Researcher: The target is signal peptidase I from Planococcaceae: MYDDPVKEAISWMRVIFMTVLLVVASRHFLFEPVAVHGESMMPTFEDDDKVMLVKIYTIENFDMIVFTAPNGVNFIKRVIGVPGDRISMKDDQLYVNGKPEAEPYLDKNREMAHQQGFEKLTDDFQEFIVPAESYYVLGDNRLNSMDSRVIGFISKESIIGEVKIRLSPLEHIGIVK

The starting minibinder is: MEKLEKYFRSKRFRKVIKEYAKLFRENGGTNEEAFFELEELDEEPKNEEEAIEFLKERIKELQ

Here is the predicted structure of the unmutated complex.
């Protein structure tokens, strides 16, 4: 009157299969681990750091995102302007829509720059409006980042996710801001 | 390893990159493609002058 061991084994195989499908679907649609290239986000991220991307997101000012260039090269930058924003920089003070914005993520870079004799982290630029479906992005390592200041806006299409968690190195695993 | 980023501190270098990016867009390229093209160097430049020469050669090819 009890269940057949073979029938029970088949039930367990169904559970395992559905669990694997859930994990694969979750990774494919919600999360993706990627490696960071370059030094443009130092000290926030170092070259070859691995981060977890969140694929379901609303991109807001100061989020960190990854975008893809051709051949699958990924770049991590910080969003400074979202579509429709008015952005300007004067005397190392960022203005978004006319409001001064603190950039506390630059505190270590400011300290290091002053020790090296630099007066500013970020050159002044005149106000502009971020176009539709486009983002203005800067690296946190302002003196060593090729970003929107010279290359231009990044399209929404090229963004593959928002960075929320650092996965490596192991001593620095955690949520990033 | 981005071979050109260490020269970004130079105002002269930034002017040349801006010219390249502008010309690249005028030839129908996207900004993401410009990021890729600047990542793809045959050799790492030894100094700022060599980095600028690489960019100027790329600018000539677009003209």
């Amino acid at each position: 009157m009890y269940d057949d061991p073979v029938k029970e084994a088949i039930s367990w195989m169904r559970v395992i299969f559905m669990t694997v499908l859930l994990v694969v679907a979750s990774r494919h649609f919600l999360f993706e681990p990627v490696a960071v290239h370059g030094e443009s986000m130092m000290p926030t991220f170092e070259d070859d750091d691995k981060v977890m991307l969140v694929k379901i997101y609303t991109i807001e000012n100061f989020d960190m995102i990854v975008f893809t260039a051709p051949n699958g090269v990924n770049f991590i930058k910080r969003v400074i302007g979202v579509p429709g924003d008015r952005i300007s920089m004067k005397d190392d003070q960022l203005y978004v829509n006319g409001k001064p914005e603190a950039e506390p993520y630059l505190d270590k870079n400011r300290e290091m720059a002053h020790q090296q004799g630099f007066e500013k982290l970020t050159d002044d630029f005149q106000e502009f409006i971020v176009p539709a479906e486009s983002y203005y992005v800067l690296g946190d390592n302002r003196l060593n980042s090729m970003d929107s200041r010279v290359i231009g806006f990044i399209s929404k299409e090229s963004i593959i996710g928002e960075v929320k968690i650092r996965l490596s190195p192991l001593e620095h695993i955690g949520i990033v801001k | 390893m981005e071979k050109l980023e260490k020269y970004f501190r130079s105002k002269r270098f930034r002017k040349v990159i801006k010219e390249y990016a502008k010309l690249f867009r005028e030839n129908g390229g996207t900004n993401e493609e410009a990021f890729f093209e600047l990542e793809e160097l045959d050799e790492e430049p030894k100094n700022e002058e060599e980095a600028i020469e690489f960019l100027k050669e790329r600018i000539k090819e677009l003209q």

Where do they meet?

Modeller: Binder helices 1 and 2 lie against the target loop from L143 to I151, while helix 3 reaches toward target F67, P70 and F75. All structures and binding effects here come from computation, not measurement.

Researcher: Call the best design so far the parent. What do the binder replacements F8Y, K18V and F36V do to the strength of the complex?

Modeller: They are predicted to weaken it. In helix 1, F8 nestles against target S145, M146, R149 and V150, where an added hydroxyl may be hard to bury. But K18 and F36 also touch the target, and the candidate has no reliable pose to separate their effects.

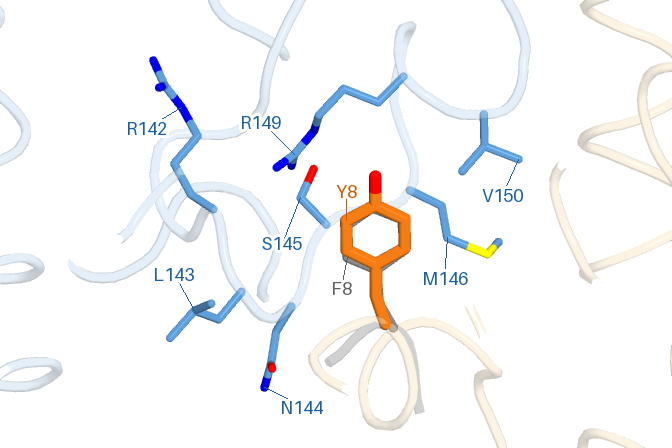
F8Y beside target M146, R149 and V150, with the old side chain gray, the new one orange and target residues blue. Each close-up shows one of several predicted models, with close polar atoms joined by dashes; a bond that most other predictions lack is treated as absent in the text.

Researcher: Is complex formation favoured or disfavoured by F8A, A34E and F35Y?

Modeller: Strongly disfavoured in the prediction, with no dependable placement. Alanine removes the F8 ring. In helix 3, A34E puts a charge near target I151, and F35Y adds a hydroxyl among target F67, F75 and I154. Any of these could spoil hydrophobic packing.

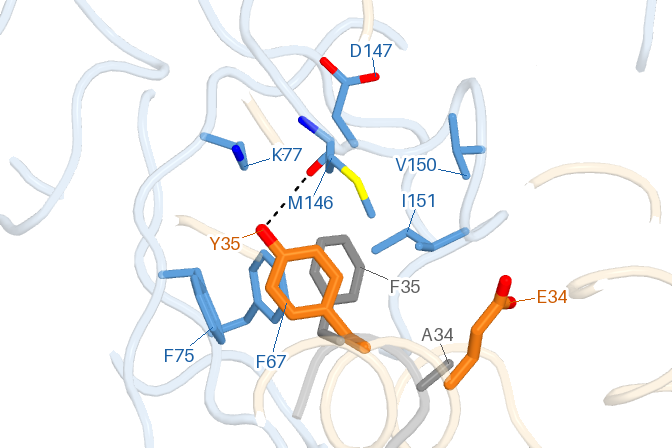
F35Y and A34E near target F67, F75 and I151.

Researcher: Will the target be bound less tightly after E5D, E32K and L38A?

Modeller: Yes, far less tightly, by prediction. Binder E5 forms a salt bridge with target K77, E32 hydrogen-bonds to target S155 and S158, and L38 touches target I151. The shorter side chains may lose reach, but the candidate's position is too uncertain to tell.

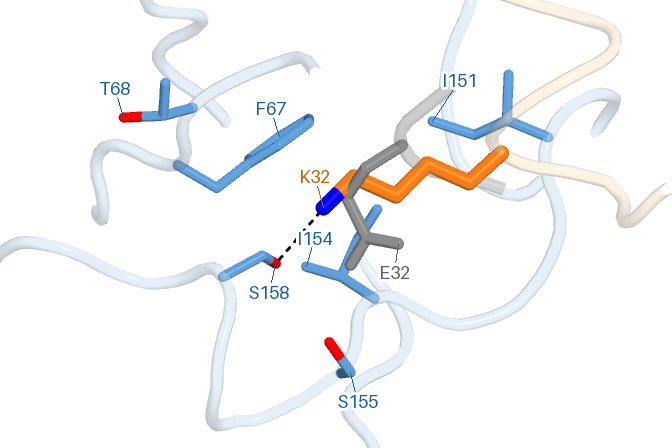
E32K near target I154, S155 and S158.

Researcher: What do V16A, K18I and A34L do to the complex?

Modeller: They greatly strengthen predicted binding, and this candidate becomes the parent. In helix 2, I18 rests on target R149, whereas K18 lies on V150. Binder L34 only grazes the target, and A16 makes no lasting contact. The pose shifts, bringing binder R9 to target Q116 and binder A21 to target V150 while some other contacts break. No replacement can take sole credit.

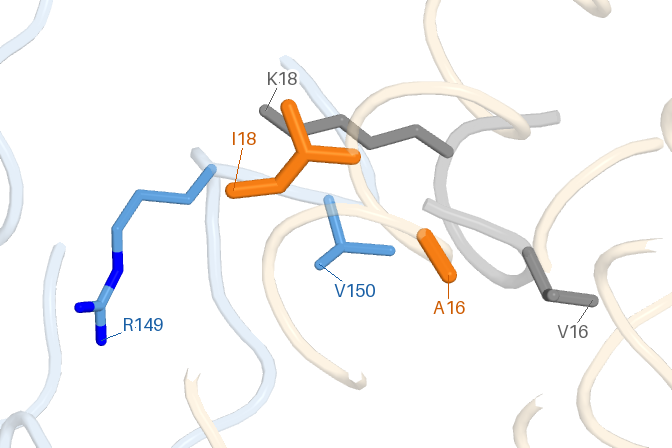
K18I and V16A, with target R149 and V150.

Researcher: Do R14Y, E32K and L34D favour complex formation?

Modeller: They are computed to disfavour it heavily. Tyrosine cannot keep the salt bridge from R14, in helix 2, to target D123, and L34D puts a charge beside target V150 and I151. Both are plausible costs, though no trustworthy pose emerges.

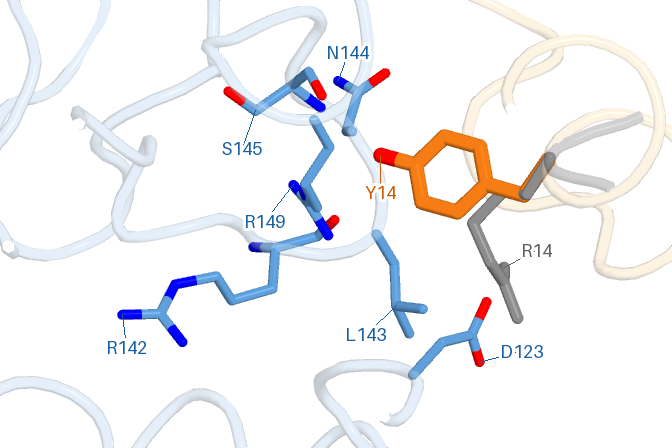
R14Y laid onto the parent's pose, near target D123 and R149.

Researcher: Will binding be looser after F8W, N31Y and E32D?

Modeller: Yes, it is expected to be much looser. Binder Y31 loses asparagine's hydrogen bond to the target I151 backbone, while D32 still touches target P70. W8 actually adds hydrogen bonds to the backbone of target R142 and S145, so the contacts do not readily explain so large a loss.

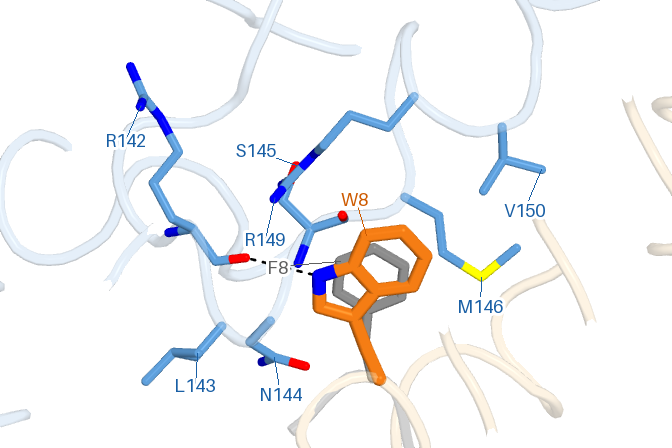
F8W beside target R142, S145 and M146.

Researcher: How do E2D, I18K and F36Y affect the strength of the complex?

Modeller: Nothing notable is predicted, so the parent stays. Binder K18 trades packing on target R149 for a salt bridge with D123, Y36 hydrogen-bonds to the target P70 backbone, and D2 stays clear. The new polar contacts bring no evident net gain.

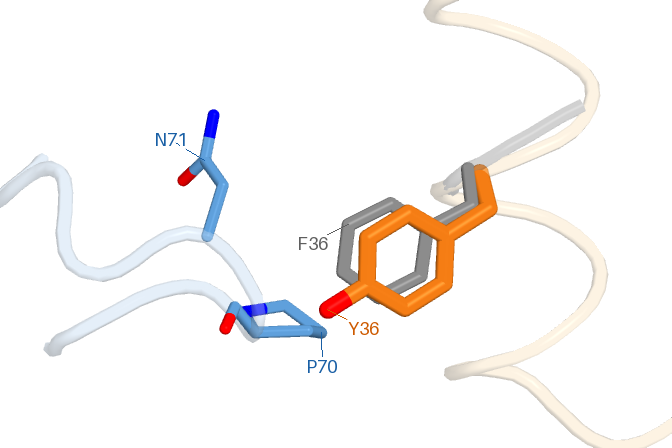
F36Y beside target P70 and N71.

Researcher: Is the complex favoured or disfavoured by M1F, E32M and F35Y?

Modeller: Disfavoured, as modelled. All three keep their target neighbours, and Y35 adds a hydrogen bond to target N71. Binder I18 does come away from target R149, but the contacts offer no clear explanation.

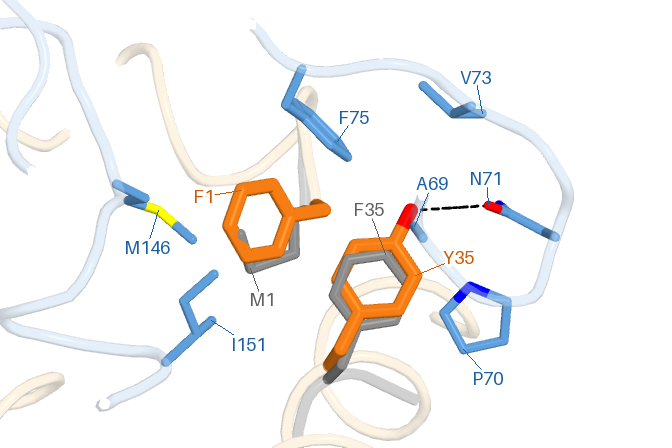
F35Y and M1F, with target N71, F75 and M146.

Researcher: Will the target be held less tightly after E5V, R14Q and L38E?

Modeller: Yes, much less tightly in the prediction, and the pose is unresolved. Valine cannot reproduce E5's hydrogen bond to the target M146 backbone, glutamine lacks the charge to pair with target D123, and E38 brings an acid near target V150. Each may contribute.

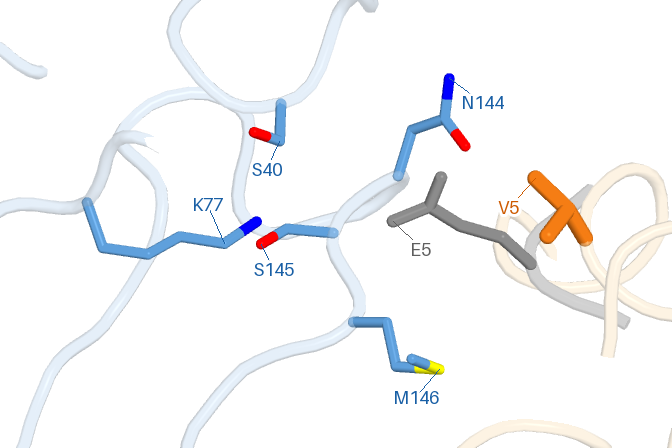
E5V near target K77, N144 and M146.

Researcher: What do E5Y, R25K and F35L do to binding strength?

Modeller: They sharply reduce it in the model. In the parent, E5 and R25 hydrogen-bond to the target backbone at M146 and V150, and F35 fits against target A69, P70, N71 and F75. These contacts may depend on side-chain shape, though the candidate cannot be placed reliably.

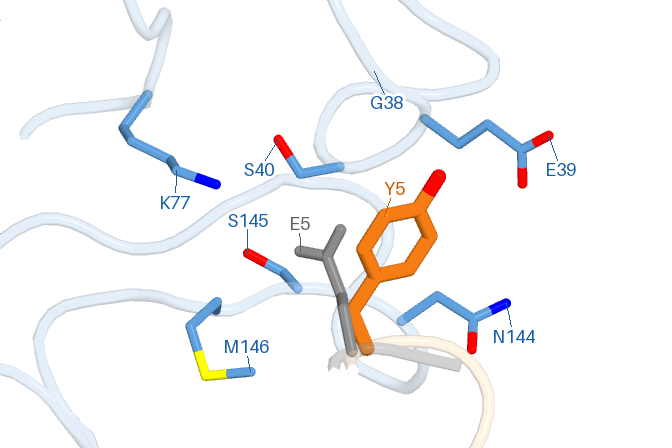
E5Y near target S40, K77 and M146.

Researcher: Do K6L, N31H and L34S favour or disfavour association?

Modeller: They are predicted to disfavour it strongly. Binder H31 loses the hydrogen bond to target I151, S34 loses leucine's light contact, and position 6 still only brushes target N144. Binder F36 also leaves target P70 and N71, suggesting that helix 3 sits less well.

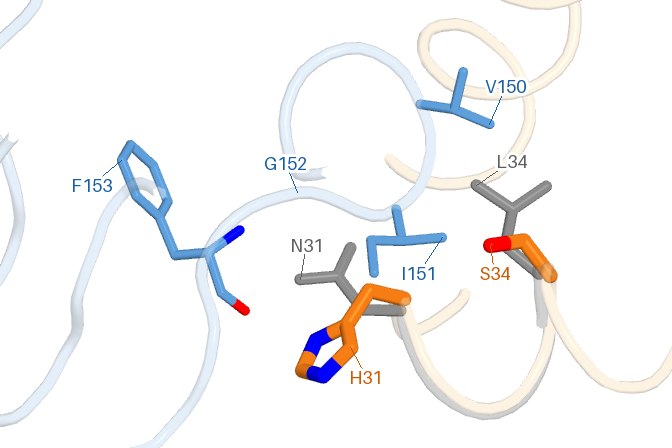
N31H and L34S near target V150, I151 and G152.

Researcher: Will the target be bound less tightly after E32K, L41I and E48K?

Modeller: No, more tightly by prediction, and this becomes the parent. K32 touches target P70 just as glutamate does, while I41 and K48 make no persistent contact. Elsewhere, binder E5 gains a salt bridge to target K77, and both E5 and R9 gain hydrogen bonds to target N144. The binder's charge shift might help indirectly, but the replacements' own contacts do not explain the gain.

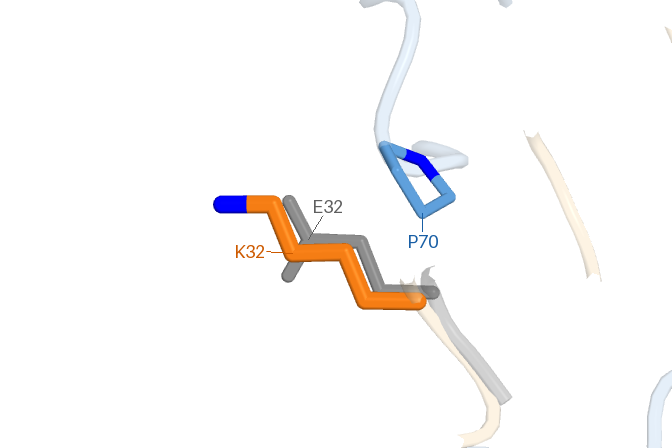
E32K beside target P70.

Researcher: What happens to the complex with F35Y, L38N and E39D?

Modeller: Its computed strength falls steeply, and no convincing pose remains. In helix 3, L38 covers target V150 and E39 hydrogen-bonds to target N71. Polar asparagine may suit that valine poorly, aspartate may fall short, and Y35 adds a hydroxyl to accommodate.

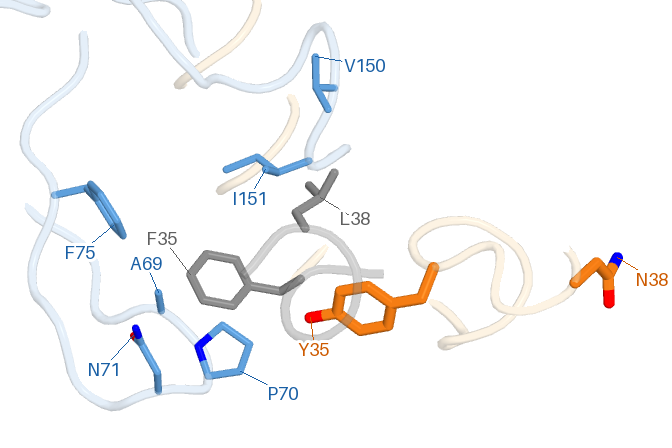
F35Y and L38N laid onto the parent's pose, near target N71, F75 and V150.

Researcher: Is complex formation favoured by R14K, R25W and F35Q?

Modeller: No, it is expected to be greatly disfavoured. K14 keeps its charge, but W25 replaces the arginine bonded to the target V150 backbone, and Q35 removes the ring beside target F75. Those two are suspects only, since the binder's placement is uncertain.

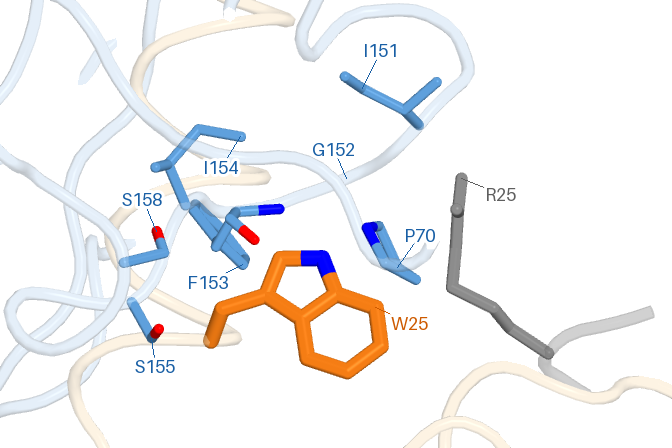
R25W laid onto the parent's pose, near target I151, G152 and F153.

Researcher: Will the hold loosen after E5D, R14K and F35V?

Modeller: Yes, in the model it loosens. Binder D5 keeps the hydrogen bond to target M146 but loses the salt bridge to K77, probably through shorter reach. K14 still pairs with target D123. V35 leaves the target patch around F75 for I151, which may also cost packing.

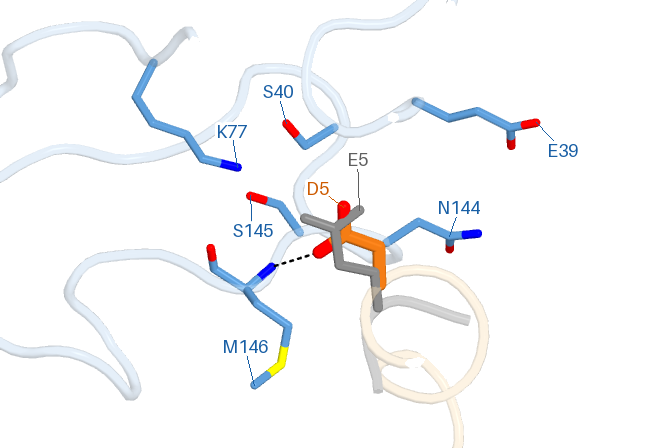
E5D near target K77, N144 and M146.

Researcher: What do I17Y, F36L and L38F do to the strength of the complex?

Modeller: They are predicted to weaken it greatly. Binder I17 and L38 both meet target V150, where aromatic rings may be too bulky, and F36L removes a ring from target P70 and N71. Without a credible pose, crowding remains an inference.

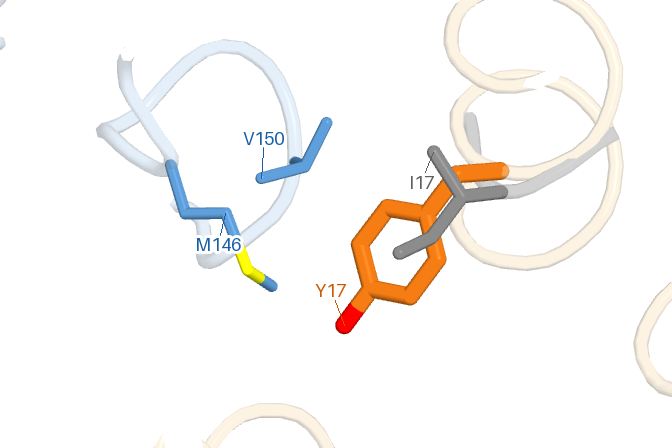
I17Y beside target M146 and V150.

Researcher: Is association favoured or disfavoured by K15Q, K46E and K60E?

Modeller: Neither; predicted binding is about the same, and the parent stays. None of these positions holds a target contact before or after, which probably explains the tolerance.

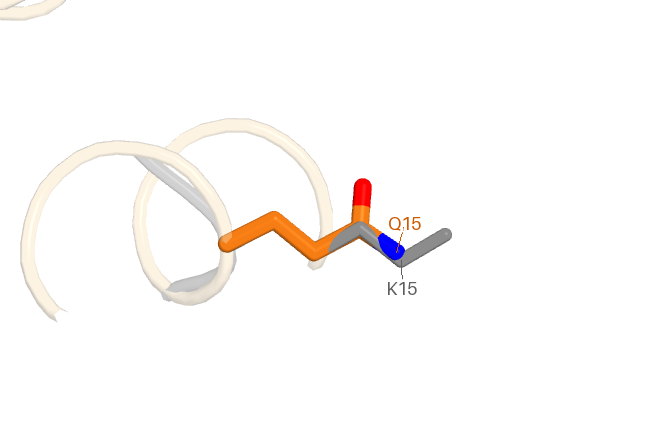
K15Q, with no target residue near enough to draw.

Researcher: Will the target be bound less tightly after A21V, F35S and E39H?

Modeller: Yes, far less tightly as computed, with no settled pose. Valine may crowd target V150, serine cannot cover the target surface that F35 does, and histidine may disrupt E39's hydrogen bond to target N71.

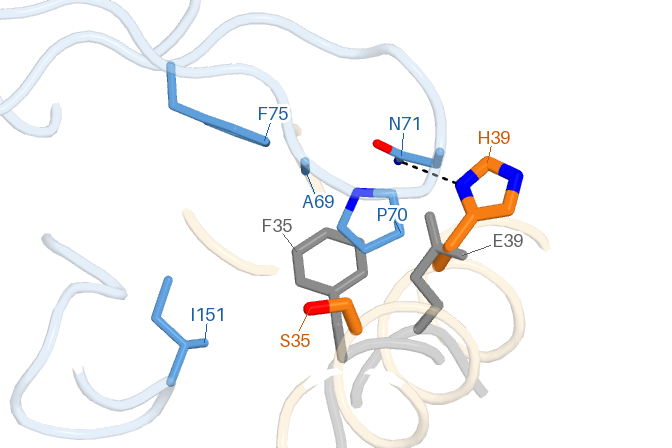
F35S and E39H near target P70, N71 and F75.

Researcher: Which design comes out best overall?

Modeller: The one carrying V16A, K18I and A34L together with E32K, L41I and E48K. It has a confidently modelled interface and is predicted to bind far better than the start: MEKLEKYFRSKRFRKAIIEYAKLFRENGGTNKELFFELEEIDEEPKNKEEAIEFLKERIKELQ

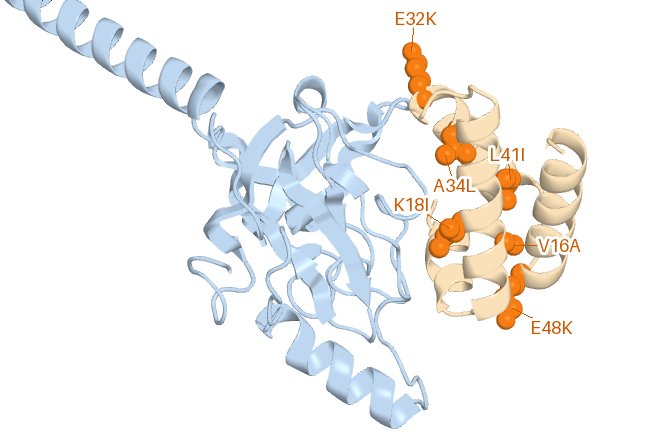
The final complex, with the target pale blue, the binder pale orange and side chains that differ from the start as orange spheres.

Researcher: What does this target want from a binder?

Modeller: The predictions favour hydrophobic cover over target M146 and V150, supplied by binder F8, aliphatic I17 and L38, and small A21. They also favour the rings of binder F35 and F36 around target P70, although tyrosine appears tolerable at 36. Polar anchors surround this packing: binder E5 reaches target K77 and the M146 backbone, R14 pairs with target D123, R9 bonds to target Q116 and N144, R25 to the target V150 backbone, and E39 to target N71.

Every candidate that replaces binder E5, F8, R14, F35 or L38 fares worse, though always alongside other changes. With that caveat, the predictions favour keeping both phenylalanines and those long charged side chains, and avoiding acids at 34 and 38 or added bulk at 17, 21 and 38.